# Design review: a nanobody against a DUF465 domain-containing protein

Target, a DUF465 domain-containing protein from Rhodobacterales: MLVDDKKRKMDRTAVLQVELATMRQQHRDLDMAIDAIHETANPDMLTLQRLKRQKLAIKDEISRLEDEITPDIIA

Starting nanobody (VHH): QVQLQESGGGLVQAGDSLRLSCAASGRTSGIGLMGWFRQAPGKEREFVAASASIEIYADSVKGRFTISRNNAKNTVYLQMNSLKPEDTAVYYCVAVTDGSPPDSVVREFKYYWGQGTQVTVSS

The two are predicted to dock like this:
Amino acid sequence: MLVDDKKRKMDRTAVLQVELATMRQQHRDLDMAIDAIHETANPDMLTLQRLKRQKLAIKDEISRLEDEITPDIIA
Amino acid sequence: QVQLQESGGGLVQAGDSLRLSCAASGRTSGIGLMGWFRQAPGKEREFVAASASIEIYADSVKGRFTISRNNAKNTVYLQMNSLKPEDTAVYYCVAVTDGSPPDSVVREFKYYWGQGTQVTVSS
């Protein structure tokens, strides 16, 4: 492994770990907001559906980042 | 164990601005999200905005309202610009804590609500 390649791979993993932690926090915060909106008797369905879509998109990105970090790095 | 105190409500005219504040006290270290809901007479309480690691807005207030948070003071602010009569409501502050155990599949969110502050926008 070239020195530049090893440094580049290590920098990329550190960036992904920070990004992953950020996205996990955003996902949890969206959960809190969605749950609070559901506590109302007649929630604004347009806002709720938009937040649920955003939550799903973040979950998909979390999964992509987890796949990039974990199996190939370990092996 | 979290107490919330809203302030900043009042009577204004259409087109005016108003800034709401909500200060949290008590066991505030566990608060993940703070935000605002509102309830107009004869209507159900509706979401307005929330601040956490991201800022979230209801579509009806995007571009007019701005939420911000001072974590050191455990205070959330709602800057309301270009107010309309339709914004007339009691505005309630909310704080959400997550008491879920790390490995739990059951979400244990706990909600704390303020007593509300009246905002009245006359035409």
């Amino acid at each position: 492994m070239l020195v530049d390649d090893k440094k580049r791979k290590m920098d990329r993993t550190a960036v992904l770990q920070v990004e992953l932690a950020t996205m996990r926090q955003q996902h949890r915060d969206l959960d809190m907001a969605i749950d609070a909106i559901h506590e109302t008797a007649n929630p604004d369905m347009l806002t709720l559906q938009r937040l649920k879509r955003q939550k799903l998109a973040i979950k998909d990105e979390i999964s992509r980042l987890e796949d990039e970090i974990t199996p190939d790095i370990i092996a | 164990q979290v107490q919330l105190q809203e302030s900043g409500g009042g009577l204004v005219q259409a087109g005016d601005s108003l800034r709401l504040s909500c200060a949290a006290s008590g066991r505030t270290s566990g608060i993940g999200l703070m935000g605002w809901f509102r309830q107009a007479p004869g209507k159900e309480r509706e979401f307005v905005a929330a601040s956490a690691s991201i800022e979230i807005y209801a579509d009806s207030v995007k571009g007019r309202f701005t939420i911000s948070r001072n974590n050191a003071k455990n205070t959330v602010y709602l800057q309301m610009n270009s107010l309309k009569p339709e914004d007339t409501a009691v505005y309630y502050c909310v704080a959400v804590t997550d008491g879920s155990p790390p490995d739990s599949v059951v979400r244990e969110f706990k909600y704390y609500w303020g007593q509300g502050t009246q905002v009245t926008v006359s035409s």

The site is mostly helical. Target residues Q25 to E39 mix acidic side chains (D29, D31, D35, E39) with nonpolar ones (L30, M32, A33, A36, I37), and a short loop leads on to a helical stretch bearing T47, R50 and L51. The nanobody meets this surface with all three CDRs and with framework residues such as F37 and F47.

Numbering is sequential along each chain, not an antibody scheme, and every substitution is in the binder. Structures and outcomes are computed, not measured: changes in binding reflect how a structure prediction model rates each variant's interface.

## 1. I54G

I54G is predicted to impair binding. In the starting design, this CDR2 isoleucine rests against target Q26 and L30, and the glycine variant yields no reliable bound structure. Removing the side chain and loosening the backbone probably costs useful packing.

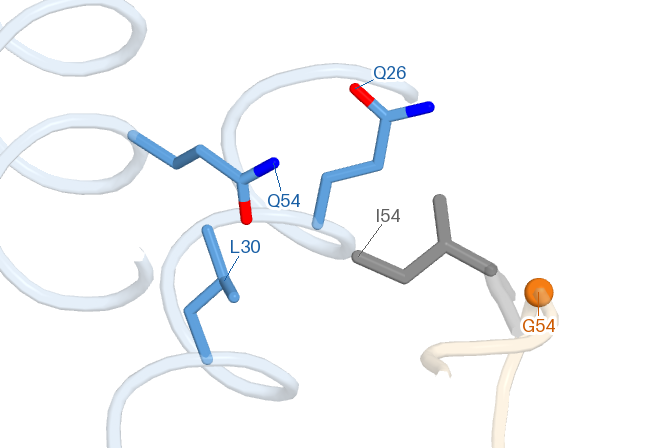
I54G near target Q26, L30 and Q54, with the old side chain gray, the new one orange and target residues blue. These views use one predicted model apiece and draw its polar contacts as dashes; the description keeps to bonds found in a majority of the models.

## 2. S53Y

S53Y leaves predicted binding about level, so the starting design remains the running best. The CDR2 serine hydrogen-bonds to target D29 through both side chain and backbone. Tyrosine keeps only the backbone bond but reaches target T22 and Q25. Elsewhere, binder I54 gains a backbone bond to D29, while binder R107 loses its salt bridge to target D31. Gains and losses may roughly cancel.

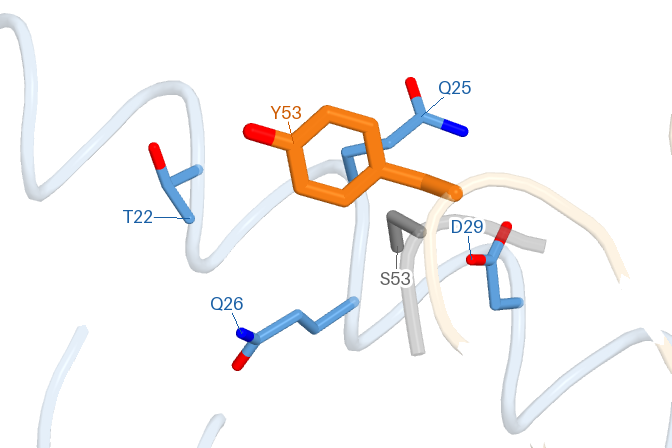
S53Y beside target T22, Q25, Q26 and D29.

## 3. L33P+R107H

L33P+R107H is expected to be a weaker binder. L33 in CDR1 covers target M32 and A33, and R107 in CDR3 pairs with target D31. The model cannot place the variant with confidence. Proline constrains the backbone and histidine is shorter than arginine and mostly uncharged, so either could be responsible.

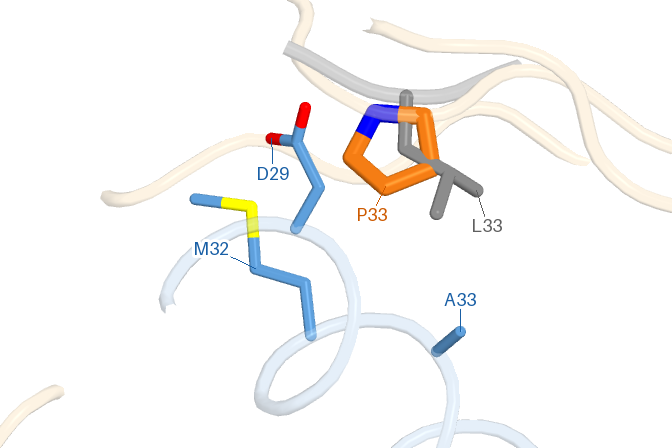
L33P with target D29, M32 and A33.

## 4. V96I

V96I outperforms the starting design in silico and becomes the running best. Both side chains at this CDR3 position touch target M32, while nearby binder D98 loses its contact with that methionine. Isoleucine's extra carbon may give a snugger nonpolar fit, though no new partner accounts for the gain.

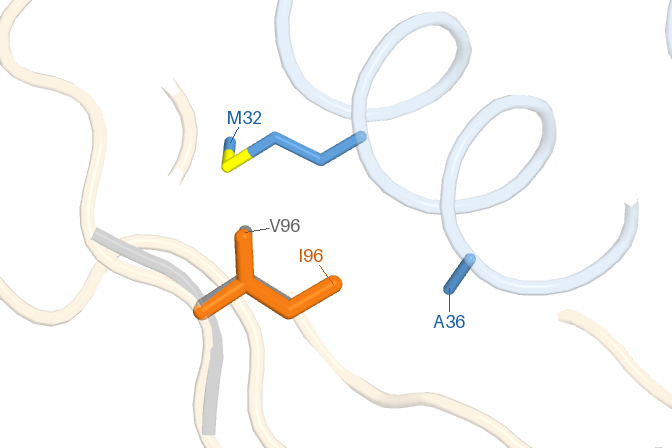
V96I next to target M32 and A36.

## 5. D59N+D98W

With D59N+D98W, the modelled interface deteriorates sharply. In the running best, each aspartate forms a salt bridge: D59 in CDR2 with target R50, and D98 in CDR3 with target R28. The variant removes both charges, adds a bulky ring and has no dependable docked arrangement. Lost charge pairing is a likely cause, but the two substitutions cannot be separated.

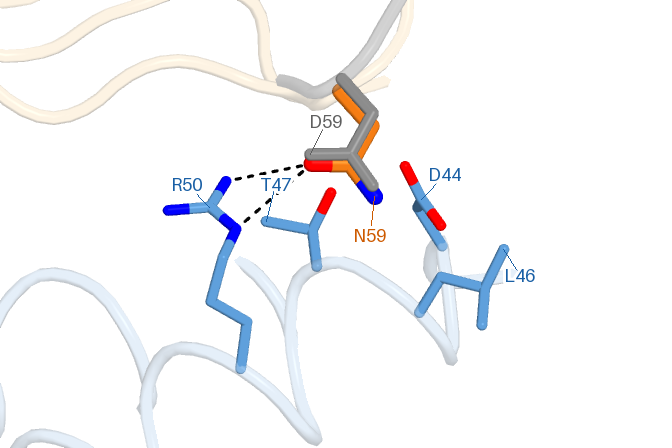
D59N among target D44, L46, T47 and R50.

## 6. F109R

F109R is less likely to bind, by the model, and is set aside. The CDR3 phenylalanine lies across target D31, M32 and D35. Arginine still touches D31 and M32 and forms salt bridges with both aspartates, but binder Y111 loses its hydrogen bond to D35. The new charge pairs apparently do not repay the loss of the ring and the neighbor's bond.

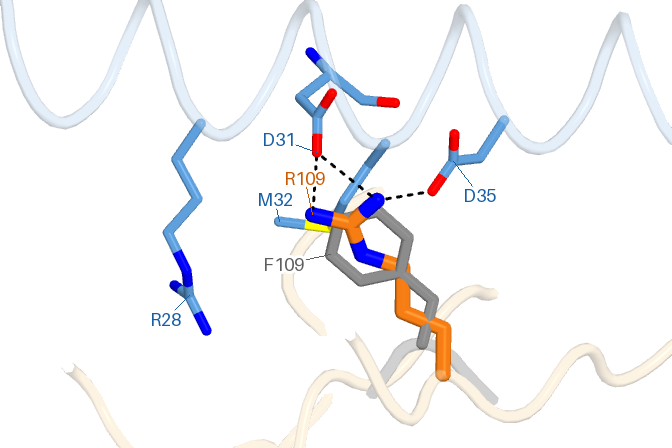
F109R facing target R28, D31, M32 and D35.

## 7. D98R

D98R underperforms the running best in silico. It puts a positive charge where aspartate pairs with target R28, and no trustworthy complex emerges. Repulsion between the arginines is plausible, and the result fits the idea that losing this acid also hurts in variant 5.

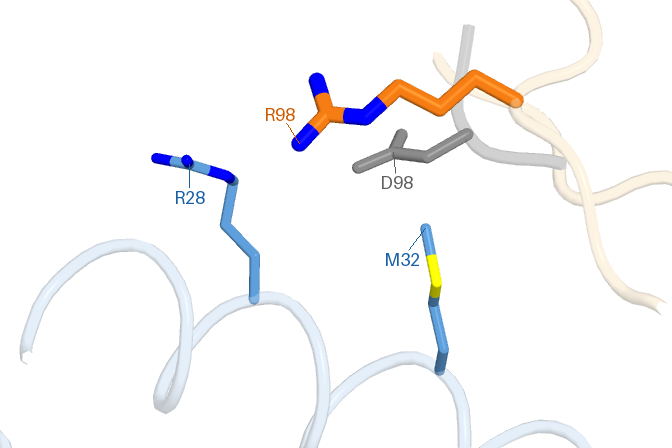
D98R alongside target R28 and M32.

## 8. Y111K

Y111K is predicted to improve binding and joins V96I in the running best. The CDR3 tyrosine hydrogen-bonds to target D35 and to the backbone of target A36. Lysine lies along D35, A36 and E39 and forms salt bridges with both acids. These sit one helical turn apart, which probably suits a long, flexible cation. The gain comes despite binder R107 now lying near the like-charged target R28.

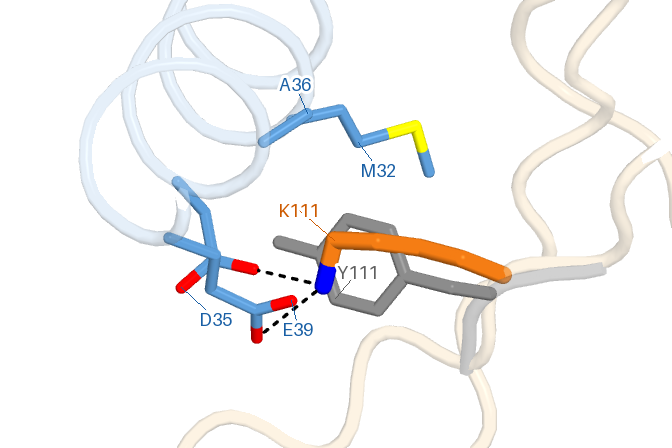
Y111K with target M32, D35, A36 and E39.

## 9. S53Y

On the V96I+Y111K background, S53Y is expected to be a weaker binder and is not kept. Tyrosine again gives up the side-chain hydrogen bond to target D29 and retains the backbone one, this time leaning on target T22 and Q26. The extra bond from binder I54 seen in variant 2 is not gained here, which may explain the different outcome.

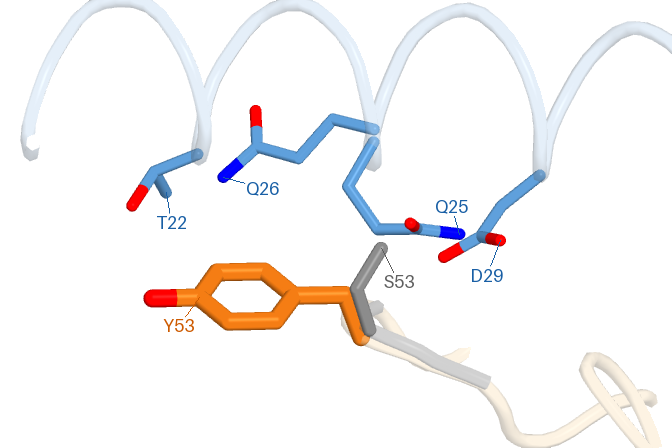
S53Y near target T22, Q25, Q26 and D29.

## 10. S53P

S53P is predicted to impair binding severely. Proline has neither a hydroxyl nor a backbone NH, and both hydrogen bonds to target D29 disappear. It touches only target Q25, while binder L33 picks up contact with D29. Tyrosine keeps the backbone bond and fares better, which suggests that this bond, or the loop shape supporting it, matters greatly.

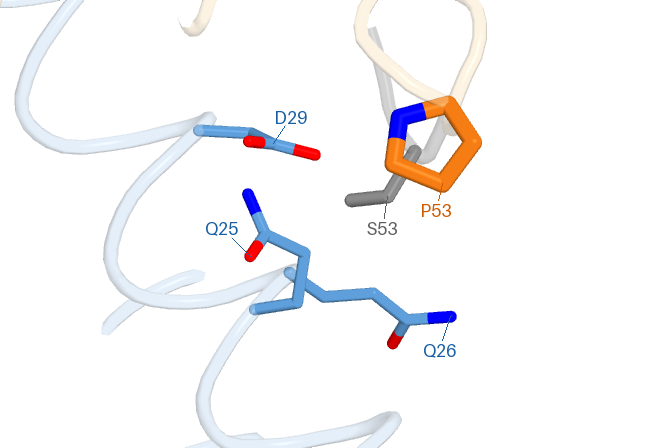
S53P beside target Q25, Q26 and D29.

## 11. G32N+I56M

The modelled interface improves with G32N+I56M, and both substitutions enter the running best. In CDR1, glycine only grazes target D29 and M32, whereas asparagine settles against M32. In CDR2, methionine keeps isoleucine's contacts with target L30 and L51 and extends to target A33. Binder R107 also no longer crowds target R28, and binder E44 leaves target N42. Fuller coverage of the nonpolar surface is a reasonable explanation, but neither substitution is tested alone.

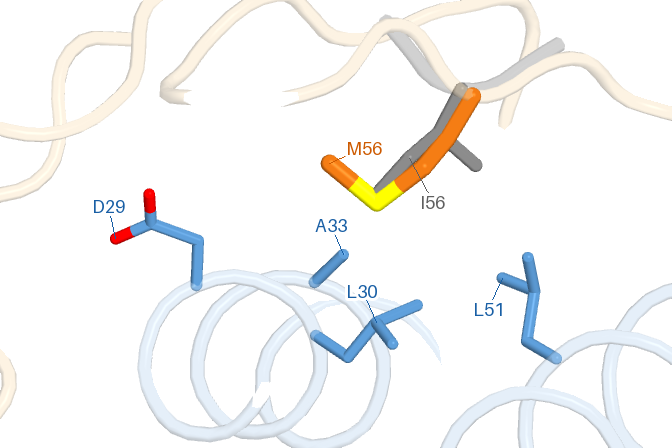
I56M among target D29, L30, A33 and L51.

## 12. I54L

I54L performs about the same in silico, so isoleucine stays. Leucine contacts the same target residues, Q26 and L30. The position seems to accept either branching pattern when size and hydrophobicity are preserved.

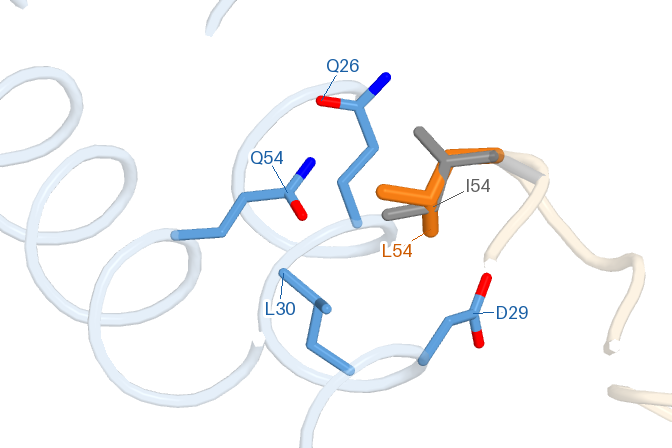
I54L with target Q26, D29, L30 and Q54.

## 13. F109R

On the current running best, F109R is about as likely to bind, by the model, and is not adopted. Arginine again pairs with target D31 and D35. However, binder K111 loses its hold on D35, and binder D98 loses its salt bridge to target R28. As in variant 6, arginine appears to compete with position 111 for the same acid. The contacts do not show why the exchange costs less here.

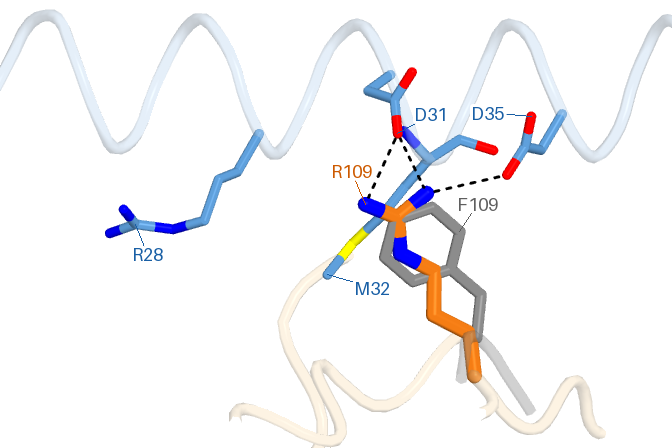
F109R near target R28, D31, M32 and D35.

## 14. I54T

I54T is expected to be a much weaker binder. Threonine is branched like isoleucine but smaller and polar, and it keeps no stable contact with target Q26, L30 or any other residue. Binder R107 also returns to the vicinity of target R28. Together with the glycine and leucine results, this points to a need for nonpolar bulk at position 54.

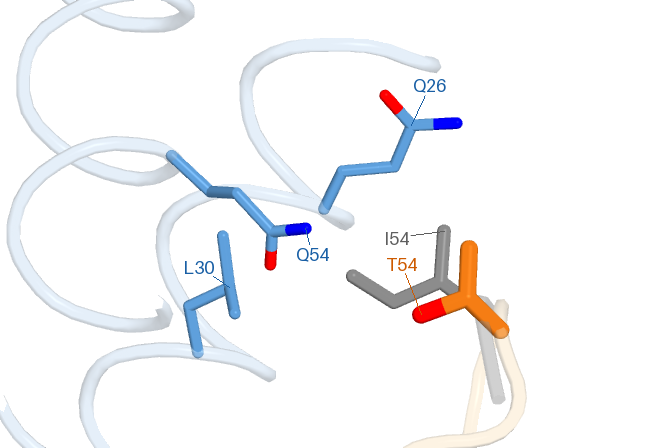
I54T opposite target Q26, L30 and Q54.

## 15. A52S+K111Y

A52S+K111Y underperforms in silico by a wide margin. Serine in CDR2 keeps alanine's contact with target D29 and adds a hydrogen bond to it. The restored tyrosine hydrogen-bonds to target D35, but the salt bridges to D35 and E39 are gone. Variant 8 suggests that losing lysine contributes, while the effect of serine alone remains unknown.

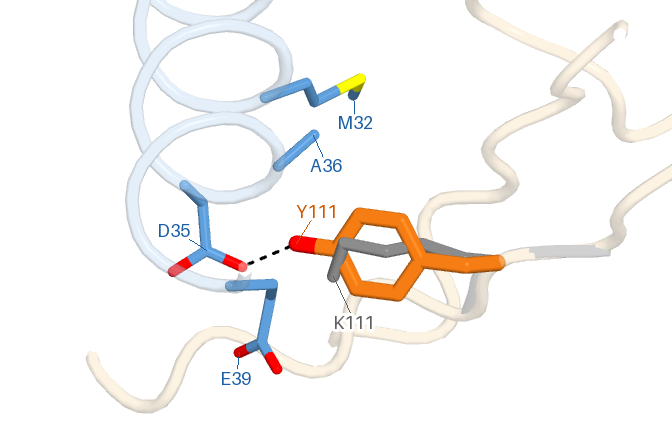
K111Y beside target M32, D35, A36 and E39.

## 16. N32M+L33I

With N32M+L33I, the modelled interface deteriorates greatly. The new methionine in CDR1 touches target M32, as asparagine does. Isoleucine also keeps contact with target M32 but trades target A33 for D29. Binder D98 loses its packing against target M32, and binder K111 its packing against target D35. The reshaped loop may disturb the seating of CDR3, though these modest shifts hardly explain so large a drop, and neither substitution can be singled out.

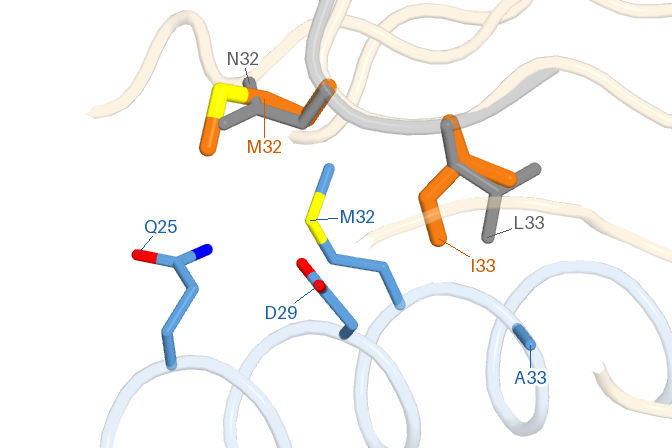
N32M+L33I with target Q25, D29, M32 and A33.

## The resulting design

The overall best is variant 11, which carries G32N+I56M+V96I+Y111K. It is expected to be a much stronger binder than the starting design, and the model has moderate confidence in its interface.

Final sequence: QVQLQESGGGLVQAGDSLRLSCAASGRTSGINLMGWFRQAPGKEREFVAASASIEMYADSVKGRFTISRNNAKNTVYLQMNSLKPEDTAVYYCVAITDGSPPDSVVREFKKYWGQGTQVTVSS

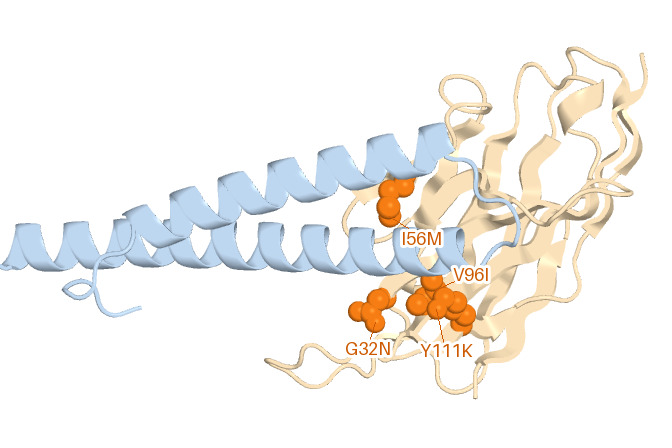
The final complex, with the target pale blue, the binder pale orange and side chains that differ from the start as orange spheres.

## What this target wants from a binder

The predictions favor close packing on the target's nonpolar helical surface. Binder N32, L33, I96 and F109 surround target M32, with isoleucine preferred over valine at 96. Target L30 is covered by binder M56 and by position 54, which needs isoleucine or leucine among the residues tried. N32 and M56 are supported only as a pair. Framework F37 and F47 cover target I37 but are untested.

Around this core, the predictions favor matched polar partners: binder S53 for target D29, K111 for target D35 and E39, and D98 for target R28. Binder D59 and R107 pair with target R50 and D31 and look worth keeping, although each is changed only alongside another residue.

They disfavor glycine or threonine at binder position 54, proline at 53 and arginine at 98. Tyrosine at 53 and arginine at 109 are neutral at best, and both tested pairs that replace L33 fare worse. A new salt bridge appears to help most when it does not take a neighbor's partner.